# Fitting a nanobody to the helical surface of a Bacillus carrier domain

The chemical problem at this site was a mixed one: helices displaying small and hydrophobic side chains, bordered by acidic residues. A binder had to cover the nonpolar surface without crowding it or stranding carboxylates away from water and hydrogen-bond partners. The target was a carrier domain-containing protein from Bacillus, possibly just one domain of it, and the binder was a nanobody (VHH).

Target sequence: MSTLKTVKENLIQSVIASVLAVISEKGLKPVEELKIDGSPVEYAGDVGMFISALIELHDIFELNFEIDLNEVGTKFLTIESLVEYFMIRIVDEKI

Starting nanobody: DVQLVESGGGLVQPGGSLRLSCAASESLSSIKLMAWYRQGPGEQRELVAVITRSGITFYADSVKGRFTISRDNAKNMVYLLMSNLRPEDTAVYYCNRNVLAPWGQGTQVTVSS

All structures and effects on binding came from computer modelling, and none was measured. Each step edited the parent, meaning the best nanobody up to that point. Residues were numbered sequentially along each chain, without an antibody numbering scheme.

## CDR3 and the CDR2 loop

Step 1 made the edit L100N in CDR3, where the leucine had rested against target I90 and K94. This was predicted to be severely damaging, and the complex could no longer be modelled with confidence. Asparagine is close to leucine in size, but its amide was probably a poor match for an isoleucine and the hydrocarbon stem of a lysine.

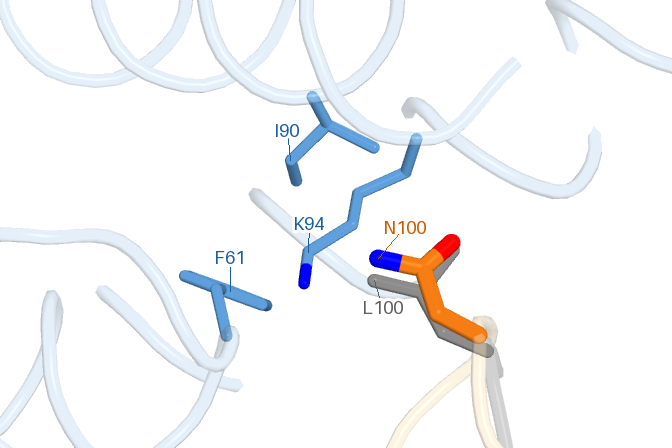
L100N beside target F61, I90 and K94, with the old side chain in gray, the new one in orange and target residues in blue. These views use one predicted model apiece and draw its polar contacts as dashes; a bond that most other predictions lack is treated as absent in the text.

Step 2 tried I56V in CDR2, whose isoleucine had leaned on target E25. The result was a much better predicted binder and became the parent. Valine kept that contact and also met target A21. Removing a single carbon may have let the loop settle closer to the helix while keeping a β-branched side chain.

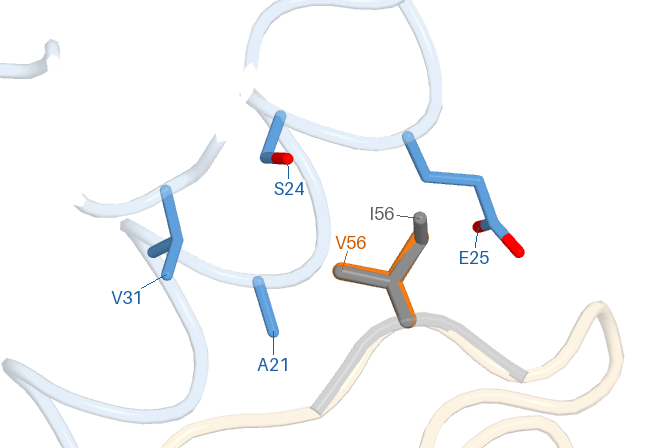
I56V with target A21, S24, E25 and V31.

Step 3 combined R53Y and F58Q in CDR2. The arginine had only grazed target E25, while the phenylalanine had covered target A17 and L20. The pair was computed to be strongly unfavorable. Tyrosine stayed peripheral, glutamine kept A17 but lost L20, and binder K32 lost its salt bridge to target D59. Uncovering the leucine was a plausible cost, though the effects of the two edits could not be separated.

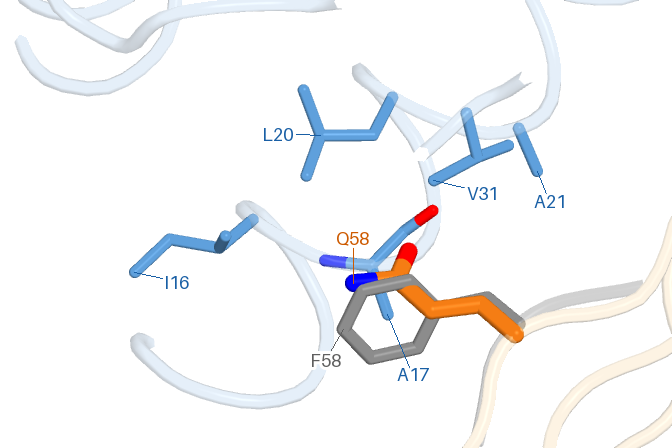
F58Q with target I16, A17, L20, A21 and V31.

Step 4 introduced V99E in CDR3, where valine had touched target L11 and S14. It gave a poorer predicted binder. Glutamate kept both contacts and hydrogen-bonded to S14, but in the binder's framework, Y37 lost its own bond to that serine and L47 left target Q13. In this setting, the new bond may simply have replaced an old one, with the added cost of partly burying a charge.

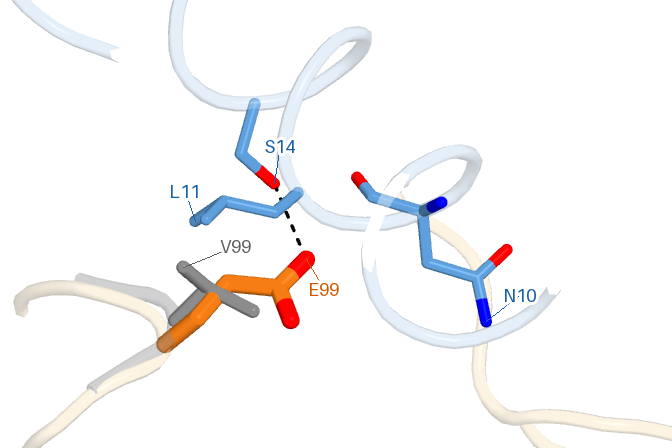
V99E with target N10, L11 and S14.

Step 5 tested R53H, replacing the arginine that skimmed target E25. The edit was predicted to be tolerated, with essentially no change, and the parent was kept. Histidine was just as remote from the target, which suggested that this position contributed little. The salt bridge from binder K32 to target D59 disappeared here too, so its loss alone was unlikely to explain step 3.

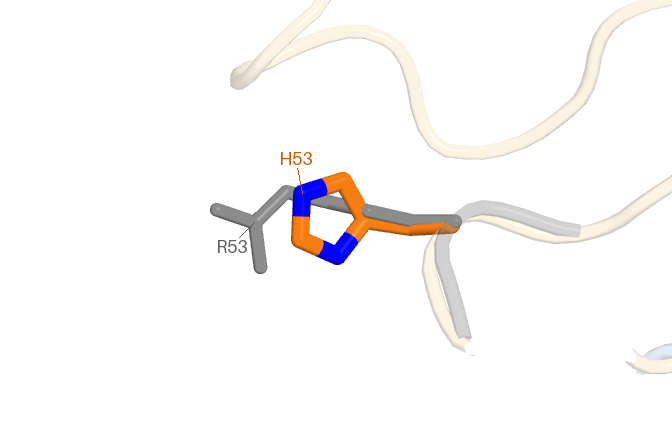
R53H, with no target residue close enough to be drawn.

## The acidic border and the patch around target L20

Step 6 paired S54N in CDR2 with R97Y in CDR3. The serine had hydrogen-bonded to target E25 through both backbone and side chain, and the arginine had formed a salt bridge with target E62. Together the edits were predicted to be highly damaging, and no reliable binding arrangement emerged. Each altered the partner of a target carboxylate, so either or both could have been responsible.

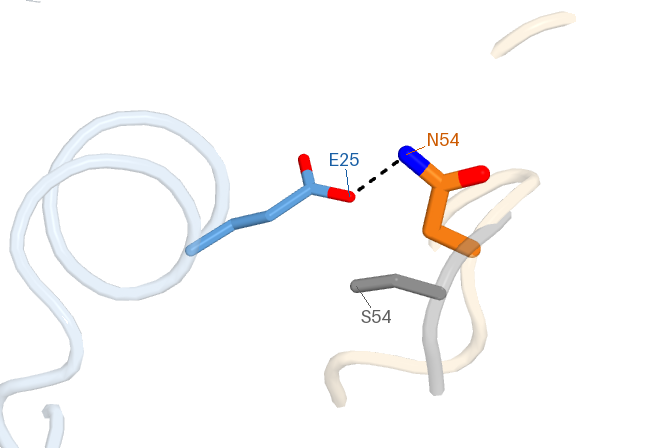
S54N with target E25.

Step 7 made N98L in CDR3, where asparagine had hydrogen-bonded to the backbone of target I60. This was computed to be very unfavorable, and the model could not place the nanobody confidently. Leucine has no polar group to offer a backbone carbonyl, and the lost bond may have helped position the loop.

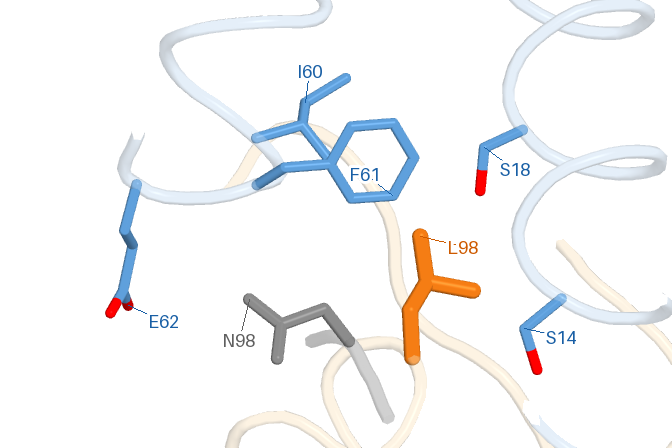
N98L with target S14, S18, I60, F61 and E62.

Step 8 tried F58Y, adding a hydroxyl to the ring that lay over target A17 and L20. The edit was predicted to be advantageous and was carried forward. Tyrosine retained both contacts and reached target V31, although binder L47 slipped off target Q13. The longer aromatic side chain presumably covered the patch more fully, and no hydrogen bond to the target was seen for its hydroxyl.

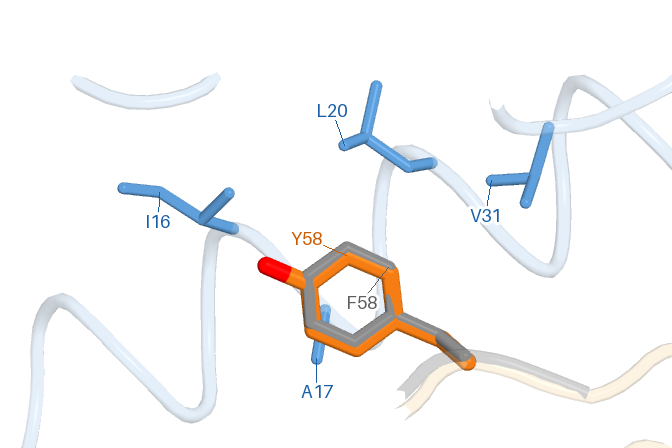
F58Y with target I16, A17, L20 and V31.

Step 9 combined Y58Q and N98F. The tyrosine had spanned target A17, L20 and V31, and in this parent the asparagine had hydrogen-bonded to target E62 as well as the I60 backbone. The variant was a far poorer predicted binder. Glutamine again let go of L20. Phenylalanine gave up the hydrogen bonds and lay against target L11, F61 and I90, while binder L100 lost F61 and I90. The ring seemed to have displaced its neighbor, though either edit could have driven the decline.

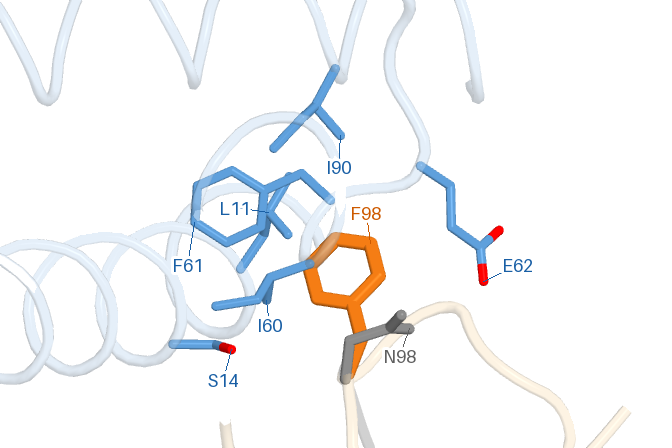
N98F with target L11, S14, I60, F61, E62 and I90.

## The CDR3 tip and the hydrophobic side of CDR2

Step 10 brought V99E together with L100F. In this parent, the valine had touched target S14, and the leucine had sat against target F61, I90 and K94. The combination was computed to be favorable and became the parent. Glutamate contacted target L11 and hydrogen-bonded to S14, phenylalanine kept the leucine's partners, and framework residue Q44 gained target V7. Since V99E alone had scored lower, fuller packing by the ring was a reasonable guess, but this step did not isolate it.

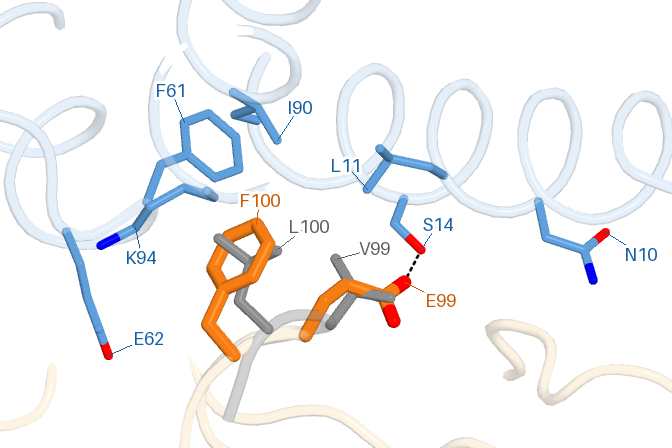
L100F and V99E with target N10, L11, S14, F61, I90 and K94.

Step 11 made V56L and E99Y. The valine had fitted against target A21 and E25, and the glutamate against target L11 and S14. A much poorer predicted binder resulted, with no dependable model of the complex. Both replacements were bulkier, so crowding against the helix was possible at either site.

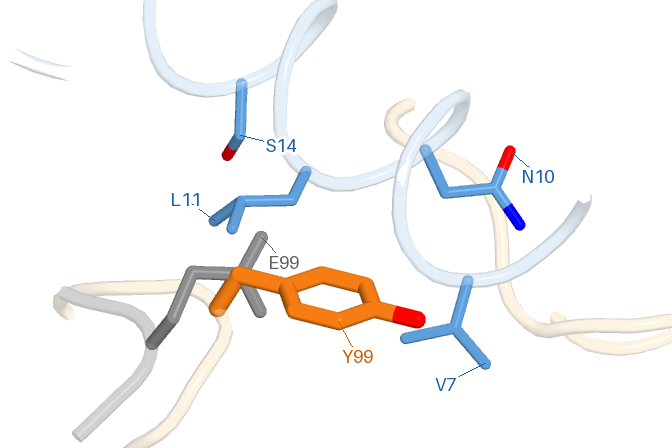
E99Y with target V7, N10, L11 and S14.

Step 12 tested Y58L, replacing the ring that covered target A17, L20 and V31. This was computed to be unfavorable. Leucine touched the same residues, so the contacts alone did not explain the drop. A broad, flat ring may have covered this surface better than a branched aliphatic side chain.

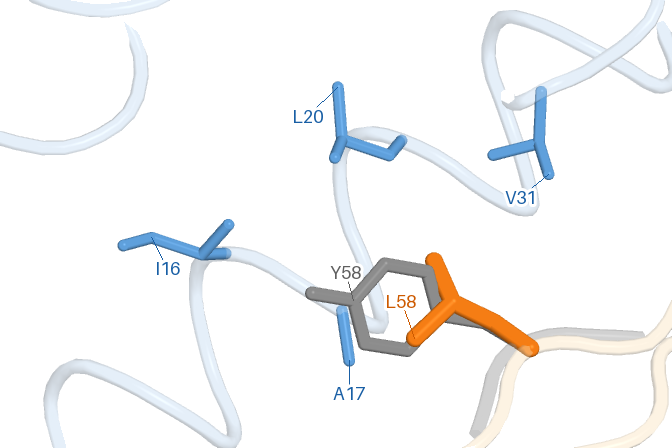
Y58L with target I16, A17, L20 and V31.

## The helix from target A17 to E25

Step 13 combined L33Y in CDR1 with V50I in CDR2. The leucine had contacted target S18 and I60, and the valine target A17. The pair was predicted to be very damaging. Both positions kept their partners, tyrosine added a hydrogen bond to S18, and binder N98 gained packing on I60, but binder Y58 came off target L20. Extra bulk from one or both edits may have propped the surfaces apart.

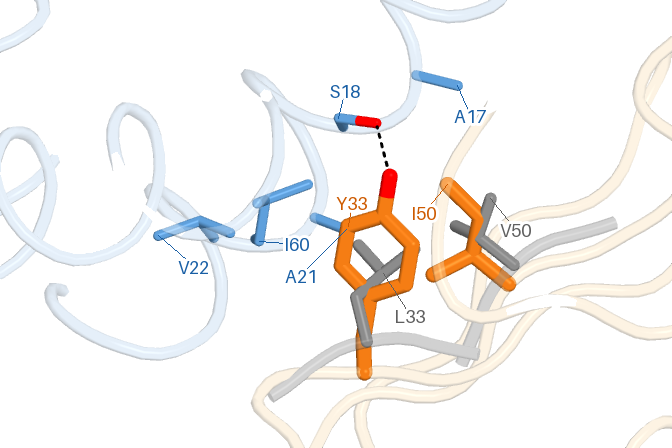
L33Y and V50I with target A17, S18, A21, V22 and I60.

Step 14 introduced T52R in CDR2, where threonine had packed against target A21 and E25 and hydrogen-bonded to the latter. It was computed to be strongly unfavorable. Arginine formed salt bridges with target E25 and E56 and reached target V22. However, binder K32 lost target D59 and I60, and binder V50 lost target A17. The charge suited the acidic border, but accommodating such a long side chain probably disturbed the surrounding fit.

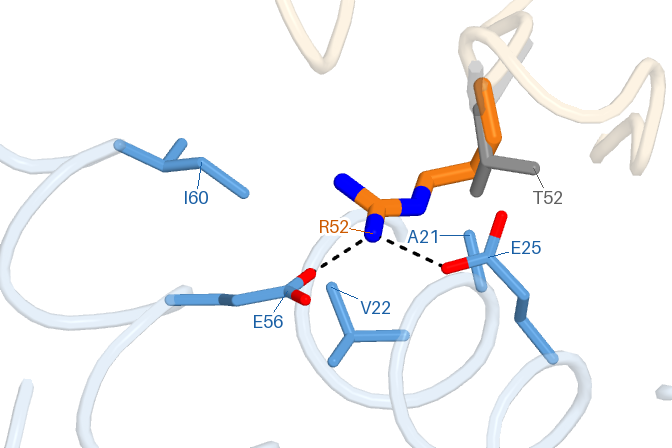
T52R with target A21, V22, E25, E56 and I60.

## Around target F61 and S14

Step 15 tried N98Y, replacing the asparagine bonded to the target I60 backbone and E62. The variant was a far poorer predicted binder. Tyrosine packed against target F61 and E62 and bonded to the F61 backbone instead, while binder Q44 lost target V7 and binder E99 lost its packing on target S14. Taken with the leucine and phenylalanine variants, this suggested that the position needed a compact polar group aimed at the I60 backbone.

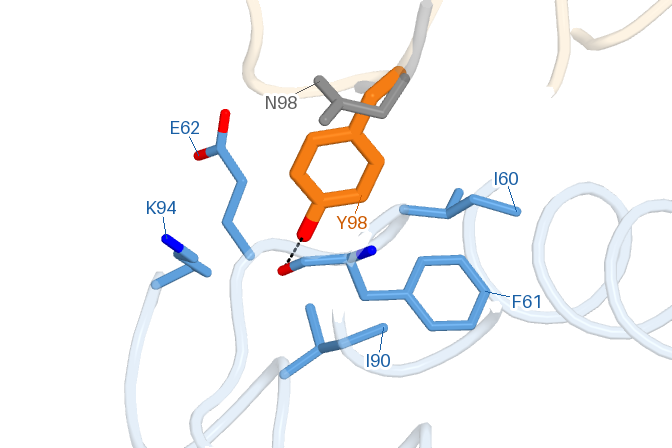
N98Y with target I60, F61, E62, I90 and K94.

Step 16 made the reversion F100L, removing the ring set against target F61, I90 and K94. This was predicted to be damaging. Leucine reached the same residues, but binder Q44 no longer touched target V7. Because binder E99 stayed in place, the comparison isolated a benefit from phenylalanine, most likely through filling the hydrophobic site more completely.

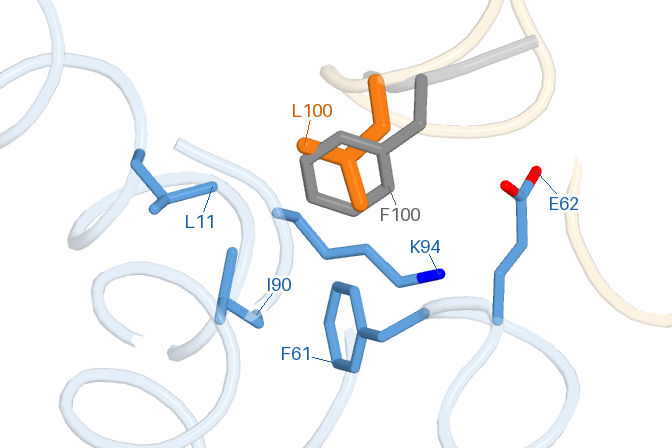
F100L with target L11, F61, E62, I90 and K94.

Step 17 paired S54G with F100V. The serine had hydrogen-bonded to target E25, and the phenylalanine had contacted target F61, I90 and K94. The edits were computed to be highly unfavorable. Glycine scarcely reached E25, and valine touched target E62 and K94 but neither hydrophobic partner. Binder N98 picked up F61, while binder Q44, V50 and T52 lost packing on target V7, A17 and E25, respectively. Both loops appeared to loosen, and neither edit could be singled out.

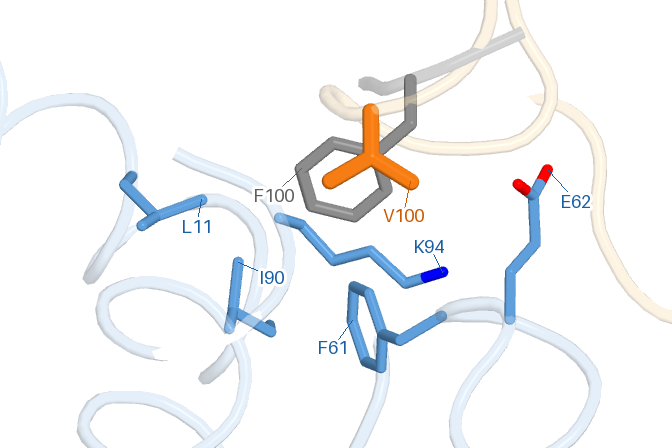
F100V with target L11, F61, E62, I90 and K94.

Step 18 tested E99S, shortening the side chain that had packed on target L11 and S14 and bonded to the serine. It yielded a poorer predicted binder. The new serine hardly reached either residue, although binder Y37 regained its bond to S14. It was probably too short to supply the packing that valine and glutamate had offered.

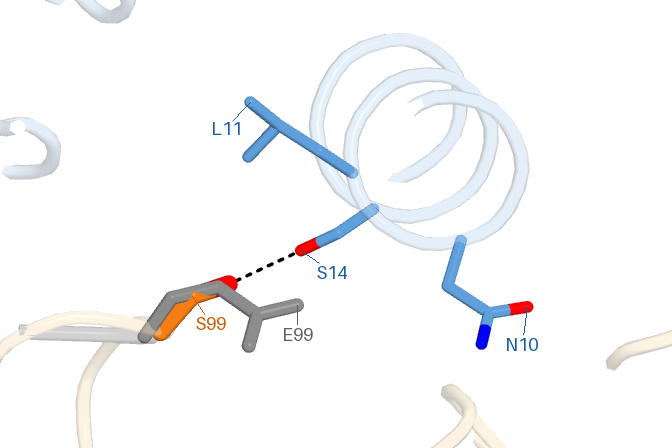
E99S with target N10, L11 and S14.

## What this target wanted from a binder

The best design came from step 10 and carried I56V, F58Y, V99E and L100F. It was a much better predicted binder than the starting nanobody, and its interface was modelled with confidence.

Final nanobody: DVQLVESGGGLVQPGGSLRLSCAASESLSSIKLMAWYRQGPGEQRELVAVITRSGVTYYADSVKGRFTISRDNAKNMVYLLMSNLRPEDTAVYYCNRNEFAPWGQGTQVTVSS

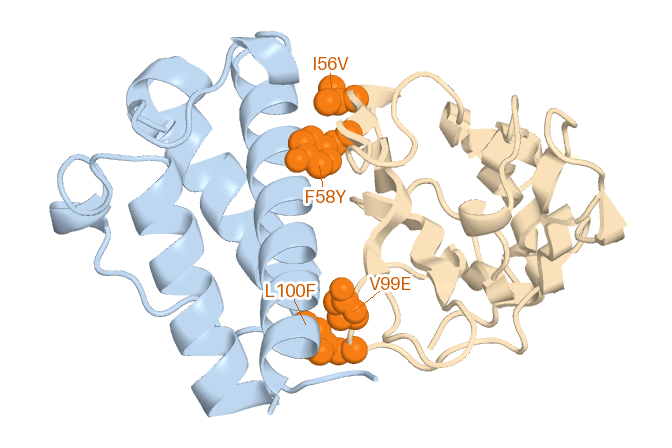
The whole final complex, with the target in pale blue, the binder in pale orange and the side chains that differ from the start as orange spheres.

The predictions favored aromatic side chains on the hydrophobic patches: binder Y58 over target A17, L20 and V31, and binder F100 against target F61, I90 and K94. Near target A21 they favored compact residues, with valine at binder position 56 and threonine at 52.

Among the polar contacts, the predictions most clearly supported keeping binder N98 against the target I60 backbone. Binder S54 at target E25 and binder R97 at target E62 also looked worth keeping, as did binder L33 and V50, though these were only changed in paired edits. Binder position 99 seemed to need enough reach to pack on target L11 and S14, but glutamate was never shown to beat valine by itself. Position 53 accepted histidine.

The changes to avoid, according to these predictions, were polar or smaller residues on the hydrophobic patches, bulky residues at binder position 98, and extra volume against the helix around target A17 and A21. New hydrogen bonds and salt bridges did not guarantee a better predicted binder, especially when they came at the expense of neighboring packing.